# Designing a minibinder against a bacterial DUF5615 protein

An arginine projects from a β-strand of the target, a bacterial DUF5615 domain-containing protein, offering a binder both a positive charge and a long side chain to rest against.

Target sequence: MKLLLEMNLSPEWGPVLATVGWQAIHWSTVGKATAADTEIMAWAKASGYIVFTNDLDFGALLHATGAHAPSVIQIRGEDIRTASAGMVVISALQAALQDLAAGALVTIDPRKMRISMLPLRPTSL

Starting binder, 81 residues: NDEETIKVVRASTLMLMLEDYGIPPSKFVIIFKSAKEAIVITKKGNIFDVSVKNGVLTIEFENEKLFYIITKEEWEEILNQ

Modelled complex:
């Protein structure tokens, strides 16, 4: 599984994800730090990467565009350091592995995880 | 009354979890199937499947799954509604 770490995440996530066999690259090795979120999403889709972010804007883009890819992992919370969130993130990714491969938005909070299959939709009533 | 009695409840913990699905607080009914499974029915008729296994509460609706780590106290609050 190939993960793209966006600019707001520490490159130290790479080694943590590697312990479970996932390849991760940081956006700083790919493009400009000032790249728009849409550019990052387009590159990730074309290159077969899952976007790993702490920014809600990527999920909002999936919602607004109705896209089927790329999959996005959003980590939220006050402490997103690898020492604090690493085990939660690894457990969440293992549980959502097939969903992420098929196209999903996975949101990870300290005590919860939400998996929404792409394309995102308003809740049916 | 038996366990099939429908209760209208204001479970604060469950209301917070359901807000992720956009359900207004105090506008749902919980039907318990067992100590570990329930159905939540909204005023608009939406049905959410709720279950607990190994300290994890799962809520499922349409194309979404929500997994929530809960304490024994939080689950007991839900059961006692």
């Amino acid at each position: 599984m190939k993960l793209l770490l966006e600019m707001n995440l520490s490159p130290e996530w790479g080694p943590v994800l590697a312990t479970v066999g996932w390849q991760a690259i940081h956006w700083s090795t790919v493009g400009k730090a000032t790249a728009a979120d849409t550019e990052i999403m387009a590159w990730a889709k074309a290159s077969g990467y899952i976007v790993f972010t702490n920014d809600l804007d990527f999920g909002a883009l999936l919602h607004a565009t109705g896209a089927h890819a790329p999959s996005v992992i959003q980590i939220r919370g006050e402490d997103i350091r690898t020492a604090s969130a690493g085990m939660v993130v690894i457990s969440a990714l293992q549980a959502a592995l097939q969903d992420l491969a098929a196209g999903a938005l996975v949101t990870i909070d300290p005590r919860k995880m939400r998996i929404s299959m792409l394309p995102l939709r308003p809740t049916s009533l | 009354n038996d366990e099939e009695t429908i209760k209208v409840v204001r479970a604060s913990t469950l209301m917070l979890m359901l807000e992720d699905y956009g359900i207004p607080p105090s506008k749902f009914v919980i039907i318990f199937k067992s100590a570990k499974e329930a159905i939540v029915i909204t005023k608009k008729g939406n049905i959410f499947d709720v279950s607990v296994k190994n300290g994890v509460l799962t809520i499922e609706f349409e194309n979404e799954k929500l997994f929530y780590i809960i304490t024994k106290e939080e689950w007991e609050e839900i059961l006692n509604q």

Every structure here is computed, and every binding outcome is inferred from those models rather than measured.

That arginine is Arg114. The starting binder lays its fifth strand alongside the target's Arg111 to Met117, pairing backbone to backbone. Around this seam, binder residues Asp20, Glu64 and Glu74 form salt bridges with the target's Lys112, Arg114 and Arg111, respectively. All edits are to the binder, and each design is compared with its parent, the best design so far.

## The paired strand and its neighbours

Is a design with glutamate in place of Asp20, glycine in place of Asn63 and glutamine in place of Glu64 an improvement over the parent?

Prediction: No, it is a step backward. In the parent, Asp20 pairs with target Lys112, Asn63 hydrogen-bonds to the backbone of target Met117, and Glu64 pairs with target Arg114. The new design has no reliable pose, perhaps because glutamine removes a charge and glycine loosens the loop.

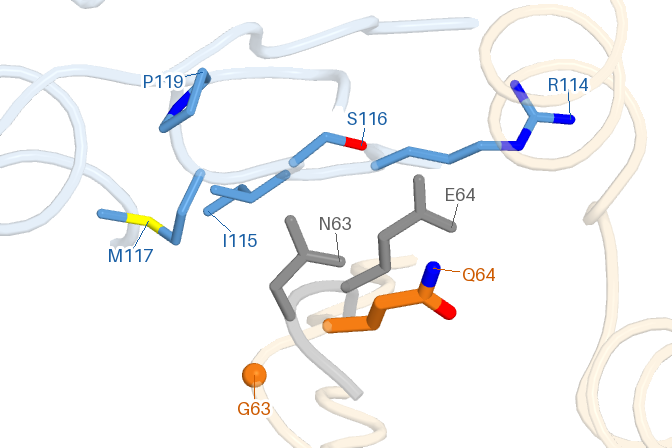
Glycine in place of Asn63 and glutamine in place of Glu64, with old side chains gray, new ones orange, and target residues including Arg114 and Met117 blue. Dashes in these pictures mark polar contacts in a single prediction; only those that persist from model to model count as bonds in the text.

What do alanine in place of Glu62, arginine in place of Glu64 and glutamate in place of Leu66 do to affinity?

Prediction: They lower it. The parent's Glu62 only grazes the target, but its Leu66 rests against target Lys112 and Arg114. The new contacts are uncertain, although arginine at 64 plausibly repels the Arg114 that glutamate attracts.

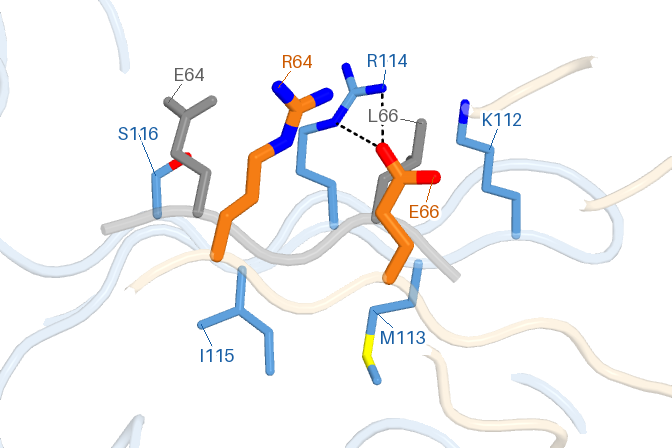
Arginine in place of Glu64 and glutamate in place of Leu66, with target Lys112, Arg114 and Ser116.

Would a design with glutamate in place of Asp20, proline in place of Glu64 and tyrosine in place of Phe67 be preferred over the parent?

Prediction: No, the parent is expected to bind better. No dependable complex emerges. Proline cannot keep the salt bridge to target Arg114 and may distort the strand, while tyrosine adds a hydroxyl where Phe67 meets the target's nonpolar Met113 and Ile115.

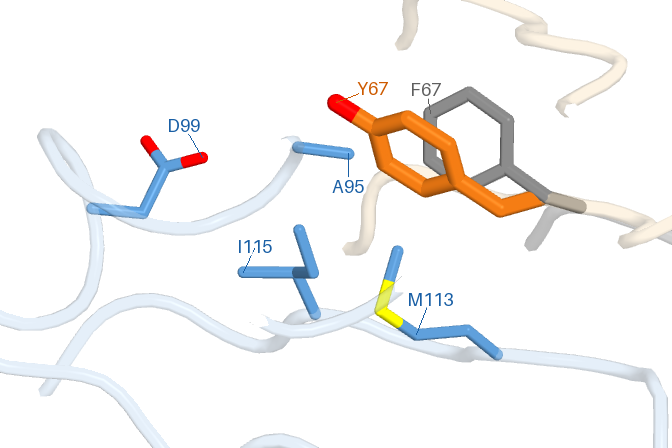
Tyrosine in place of Phe67, with target Ala95, Asp99, Met113 and Ile115.

Is a design with glutamate in place of Asp20, glutamine in place of Glu64 and tyrosine in place of Phe67 an improvement or a regression?

Prediction: A regression. Glutamine suits a strand better than proline, yet the pose is again uncertain. Losing the charge opposite target Arg114 and adding the hydroxyl at 67 both remain possible causes.

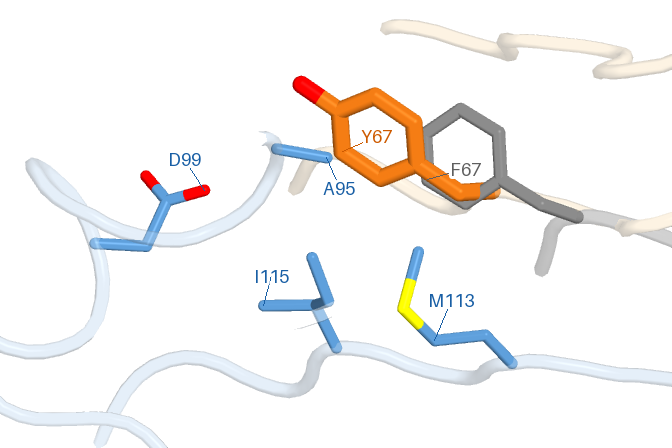
Tyrosine in place of Phe67, beside target Met113 and Ile115.

What happens to affinity with tyrosine in place of Asp20, methionine in place of Asn46 and valine in place of Asn63?

Prediction: It falls. Tyrosine lacks the charge with which Asp20 engages target Lys112, and valine cannot copy Asn63's side-chain hydrogen bond to target Met117. These losses may matter more than Asn46's faint contact with target Leu125, but there is no trustworthy pose to check.

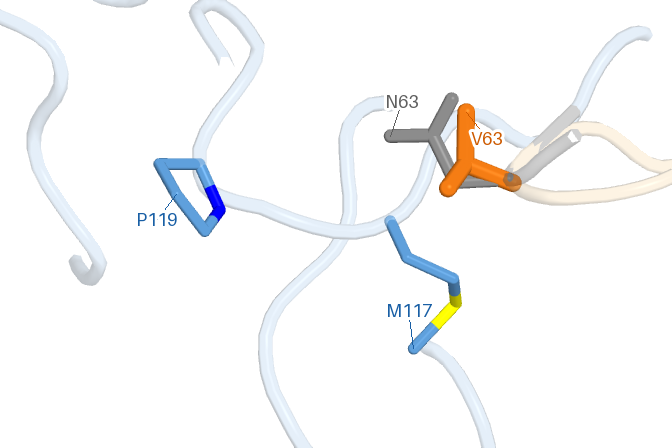
Valine in place of Asn63, with target Met117 and Pro119.

Would the binder bind better or worse with alanine in place of Asp20, aspartate in place of Glu64 and proline in place of Leu66?

Prediction: Worse, apparently. The binder cannot be placed with confidence. Alanine removes the acid facing target Lys112, aspartate shortens the reach toward target Arg114, and proline may disrupt the paired strand.

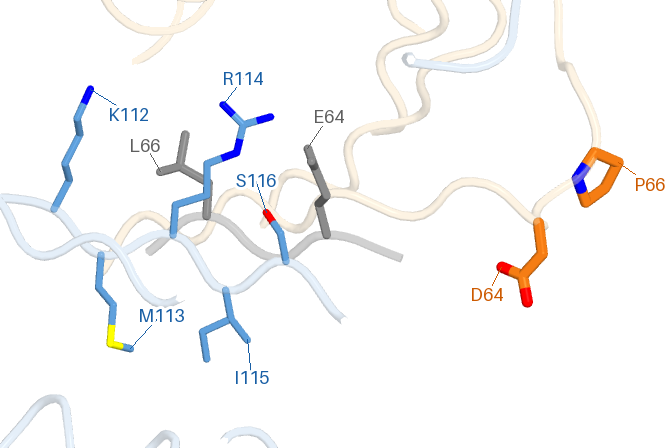
Aspartate in place of Glu64 and proline in place of Leu66, laid onto the parent's pose beside target Lys112 to Ser116.

Is a design with serine in place of Asn46, leucine in place of Phe61 and leucine in place of Lys65 an improvement over the parent?

Prediction: No, it loses ground, and the starting design remains the parent. There, Lys65 bonds to target Ile115 through its backbone, Asn46 only brushes the target, and Phe61 makes no consistent contact. With the new pose unresolved, the contacts do not explain the decline.

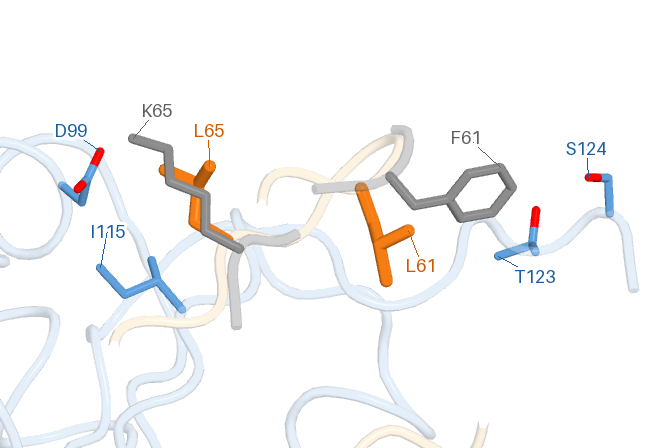
Leucine in place of both Lys65 and Phe61, with target Asp99, Ile115, Thr123 and Ser124.

## The target's tail and the rim of the interface

What do glutamate in place of Asp20, valine in place of Ile23 and tyrosine in place of Asn63 do to affinity?

Prediction: They raise it, and all three edits carry forward in a new parent. Glu20 keeps aspartate's bonds to target Lys112 and Arg114 while also leaning against Lys112. Val23 gains contact with Leu125, at the end of the target's tail. Tyr63 retains the backbone pairing with target Met117, spreads across Ser116, Met117, Arg121 and Thr123, and hydrogen-bonds to the Arg121 backbone. Binder Phe48 and Glu62 also settle against target Leu125 and Thr123, respectively. A broader hold on the tail probably helps, though no single edit can take the credit.

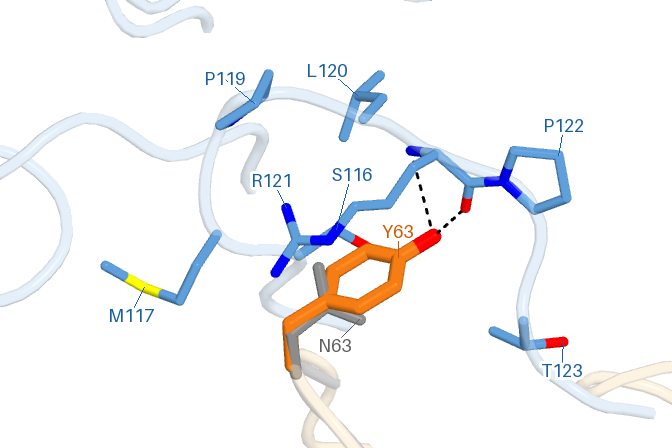
Tyrosine in place of Asn63, with target Ser116, Met117, Arg121 and Thr123.

Would a design with isoleucine in place of Asn46, tyrosine in place of Phe61 and glutamate in place of Lys65 be preferred over the parent?

Prediction: No, the parent is expected to bind far better. Its Asn46 and Phe61 both touch target Leu125, and its Lys65 forms a salt bridge with target Asp99. The edited binder finds no convincing position. Glutamate may repel Asp99, and the other edits may disturb the fit of the tail.

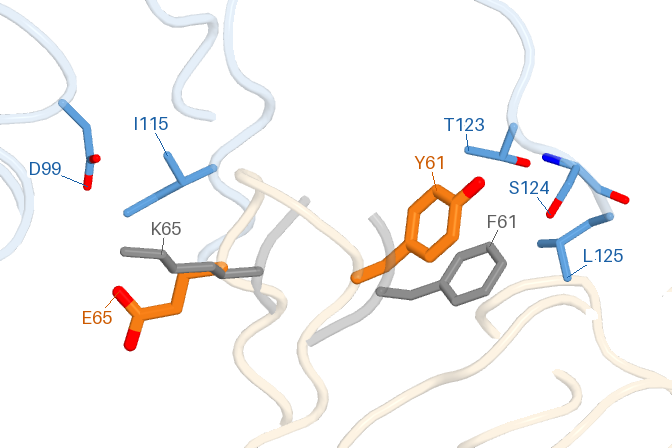
Glutamate in place of Lys65 and tyrosine in place of Phe61, laid onto the parent's pose with target Asp99, Thr123 and Leu125.

Is a design with leucine in place of Lys33, leucine in place of Lys44 and arginine in place of Glu77 an improvement or a regression?

Prediction: A large regression. None of these residues consistently touches the target in the parent, and the new complex is uncertain, so the contacts offer no explanation.

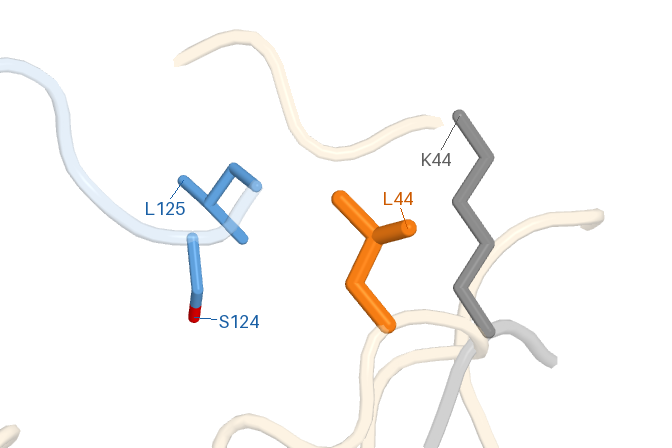
Leucine in place of Lys44, laid onto the parent's pose with target Ser124 and Leu125.

What happens to affinity with lysine in place of Glu62, serine in place of Glu64 and histidine in place of Phe67?

Prediction: It drops sharply. In the parent, Glu62 hydrogen-bonds to target Ser124, Glu64 engages target Arg114 and Ser116, and Phe67 covers target Met113 and Ile115. The new design has no settled pose. Removing acids beside a basic site and making the ring more polar could both contribute.

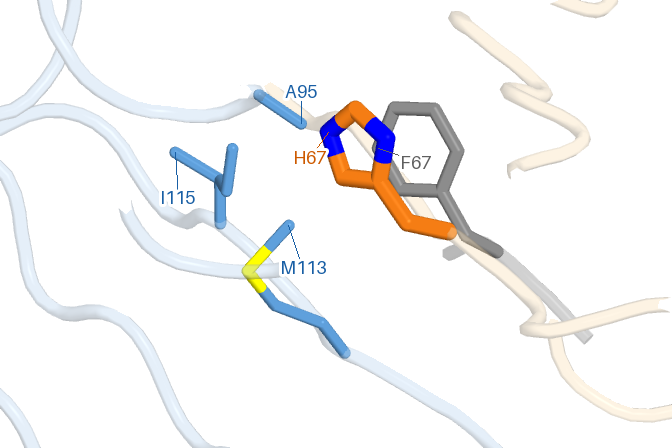
Histidine in place of Phe67, with target Ala95, Met113 and Ile115.

Would the binder bind better or worse with isoleucine in place of Ser12, arginine in place of Lys36 and leucine in place of Lys44?

Prediction: Far better, and this design becomes the parent. None of the edited positions touches the target consistently, before or after. Elsewhere, Glu20 exchanges its backbone hydrogen bond to target Arg114 for a salt bridge, Asn46 gains a hydrogen bond to target Ser124, and Tyr68 leaves target Lys112. The benefit may be indirect, through the binder's fold. Leu44 also appears in a design that fares much worse, so it cannot be credited alone.

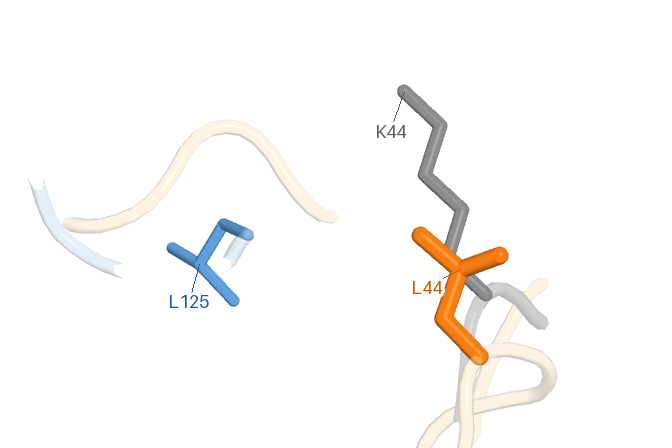
Leucine in place of Lys44, with target Leu125.

## The binder's turn and adjoining strands

Is a design with methionine in place of Glu62, glutamate in place of Tyr63 and valine in place of Ile69 an improvement over the parent?

Prediction: No, it is a step backward. Met62 touches target Arg121 but gives up the hydrogen bonds to Ser124. Glu63 lies against target Met117 instead of Arg121, and Val69 keeps its backbone bonds to target Arg111 without isoleucine's packing. Binder Asn46 also releases the tail. Since the strand pairing survives, lost side-chain contacts are the likelier cause.

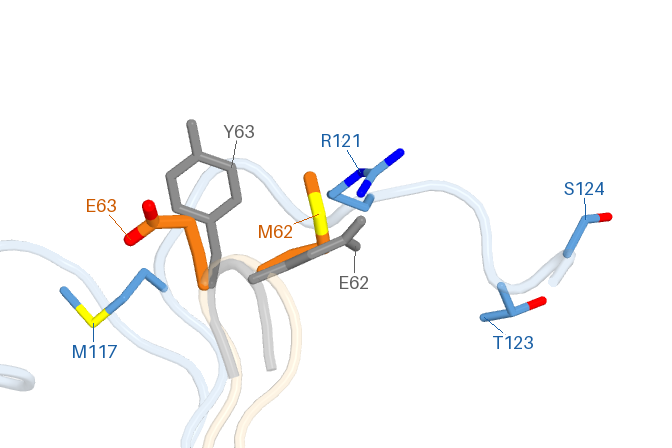
Glutamate in place of Tyr63 and methionine in place of Glu62, with target Met117, Arg121, Thr123 and Ser124.

What do histidine in place of Phe61, glycine in place of Tyr63 and glutamine in place of Glu64 do to affinity?

Prediction: They lower it greatly. His61 loses phenylalanine's contact with target Thr123 and Leu125. Gly63 still pairs with target Met117 but has no ring to lay against Arg121. Gln64 touches target Ser116 without glutamate's hydrogen bond or its salt bridge to Arg114. The hold on both strand and tail appears to suffer.

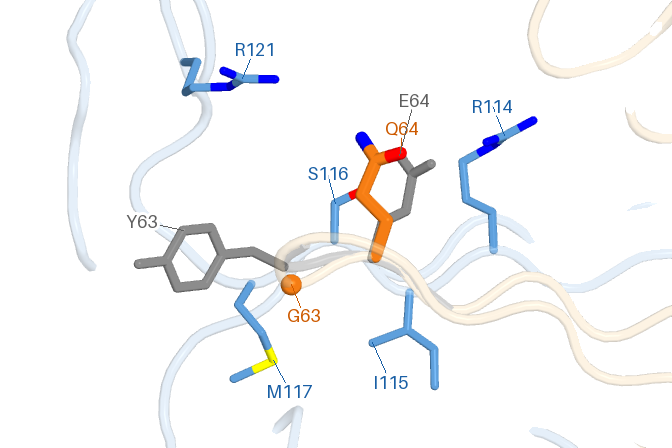
Glycine in place of Tyr63 and glutamine in place of Glu64, with target Arg114, Ser116, Met117 and Arg121.

Would a design with isoleucine in place of Glu20 and tryptophan in place of both Glu64 and Glu74 be preferred over the parent?

Prediction: No, the parent is expected to bind far better. These glutamates supply its salt bridges to target Arg111, Lys112 and Arg114. No credible pose remains, probably because bulky neutral side chains cannot complement that positive patch.

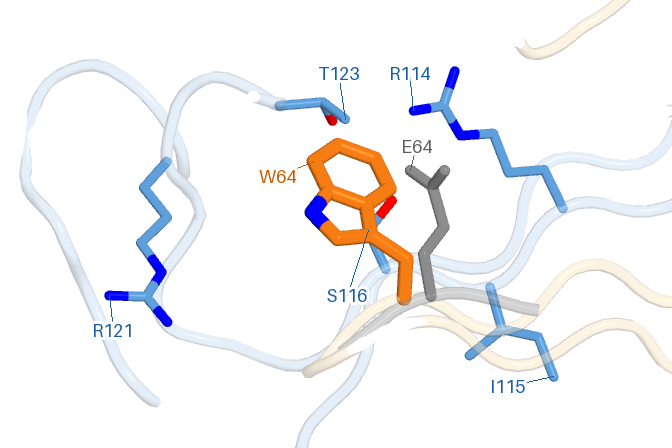
Tryptophan in place of Glu64, with target Arg114, Ser116 and Arg121.

Is a design with threonine in place of Glu37, glycine in place of Tyr63 and glutamine in place of Glu64 an improvement or a regression?

Prediction: A large regression. Position 37 has no lasting target contact in either form. Gly63 loses the packing against target Arg121, and Gln64 offers target Arg114 a hydrogen bond instead of a salt bridge. Binder Leu44 now reaches target Leu125, but that seems insufficient to replace the ring and the charge.

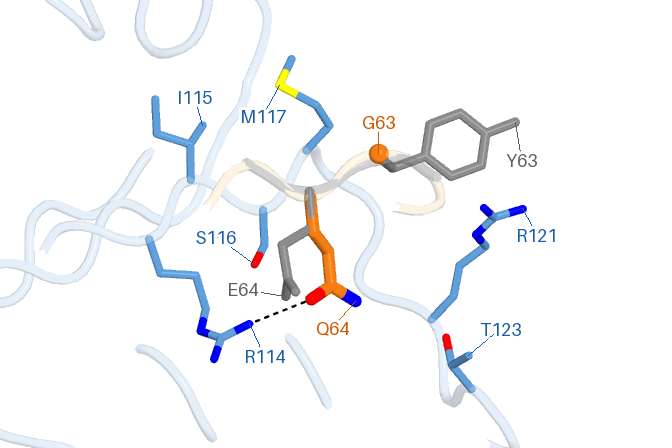
Glycine in place of Tyr63 and glutamine in place of Glu64, with target Arg114, Arg121 and Thr123.

What happens to affinity with arginine in place of Glu20, valine in place of Asn46 and threonine in place of Glu64?

Prediction: It falls steeply. The new contacts cannot be established, but target Arg114 loses its acidic partners and may be repelled by the incoming arginine. Valine also lacks the amide with which Asn46 can bond to target Ser124.

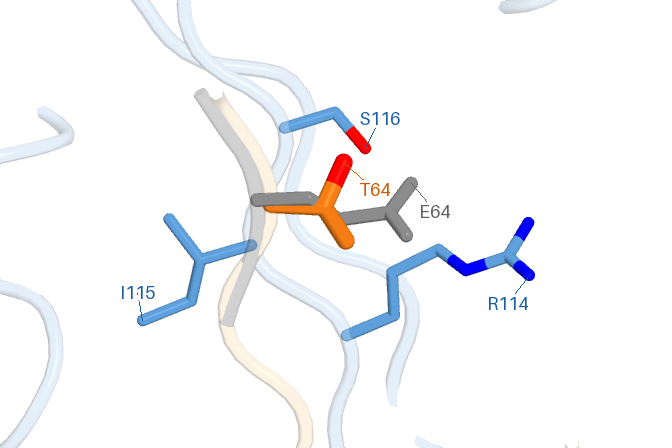
Threonine in place of Glu64, with target Arg114, Ile115 and Ser116.

Would the binder bind better or worse with valine in place of Tyr21, isoleucine in place of Phe61 and tryptophan in place of Glu64?

Prediction: Far worse. The parent's Tyr21 and Phe61 both rest against target Leu125. Smaller side chains may leave that leucine poorly covered, and tryptophan cannot form a salt bridge with target Arg114, although the pose is too uncertain to confirm either cause.

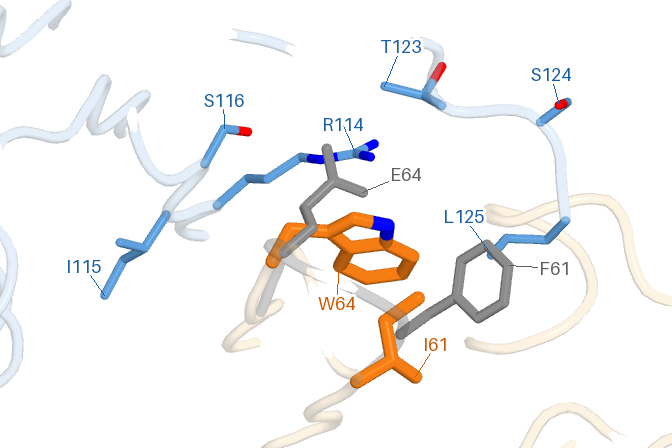
Tryptophan in place of Glu64 and isoleucine in place of Phe61, with target Arg114, Thr123 and Leu125.

Is a design with glutamine in place of Asn1, glycine in place of Tyr63 and tyrosine in place of Phe67 an improvement over the parent?

Prediction: No, it is a long step backward. Position 1 stays out of the interface, and Tyr67 preserves phenylalanine's contacts with target Met113 and Ile115. Gly63, however, loses target Arg121, while binder Asn46 and Glu62 shed contacts with the tail. That points toward the glycine without isolating it.

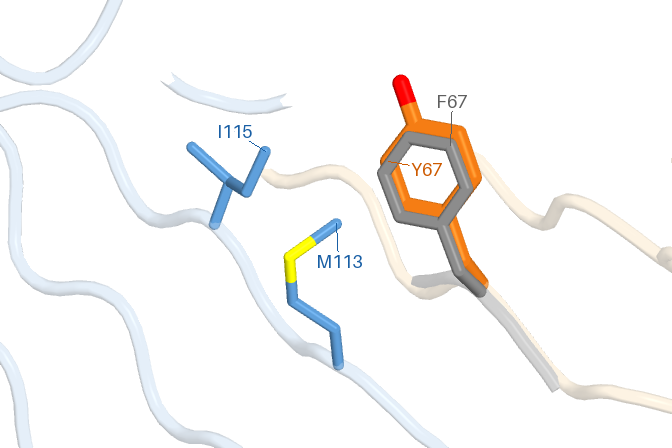
Tyrosine in place of Phe67, with target Met113 and Ile115.

## The whole interface

The best design is the one that adds Ile12, Arg36 and Leu44 to the earlier Glu20, Val23 and Tyr63. It has a confidently modelled interface and is predicted to bind far better than the start.

Final binder: NDEETIKVVRAITLMLMLEEYGVPPSKFVIIFKSAREAIVITKLGNIFDVSVKNGVLTIEFEYEKLFYIITKEEWEEILNQ

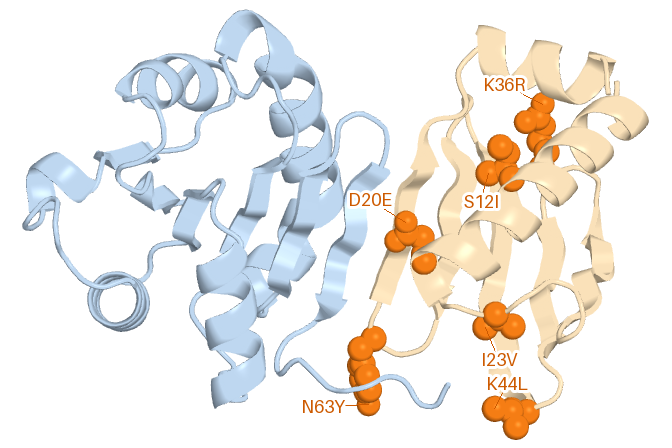
The final complex, with the target pale blue, the binder pale orange and side chains that differ from the start as orange spheres.

The predictions favor a binder that pairs its backbone with the target's strand through positions 63, 65, 67 and 69, and surrounds that seam with complementary charge. Glu20, Glu64 and Glu74 meet the target's Arg111, Lys112 and Arg114 patch, while Lys65 meets target Asp99. Nonpolar Leu66 and Ile69 lie against the basic side chains, and Phe67 covers target Met113 and Ile115.

They also favor holding the target's tail, with an aromatic Tyr63 against its Arg121, polar Asn46 and Glu62 bonding to its Ser124, and the rings of Tyr21, Phe48 and Phe61 around its Leu125.

Because the edits come in groups, each preference is an inference. Still, every design that replaces Glu64, Phe61 or Phe67 fares worse. The predictions favor keeping those residues and avoiding glycine at 63, proline in the paired strand, and any charge that faces a like charge on the target.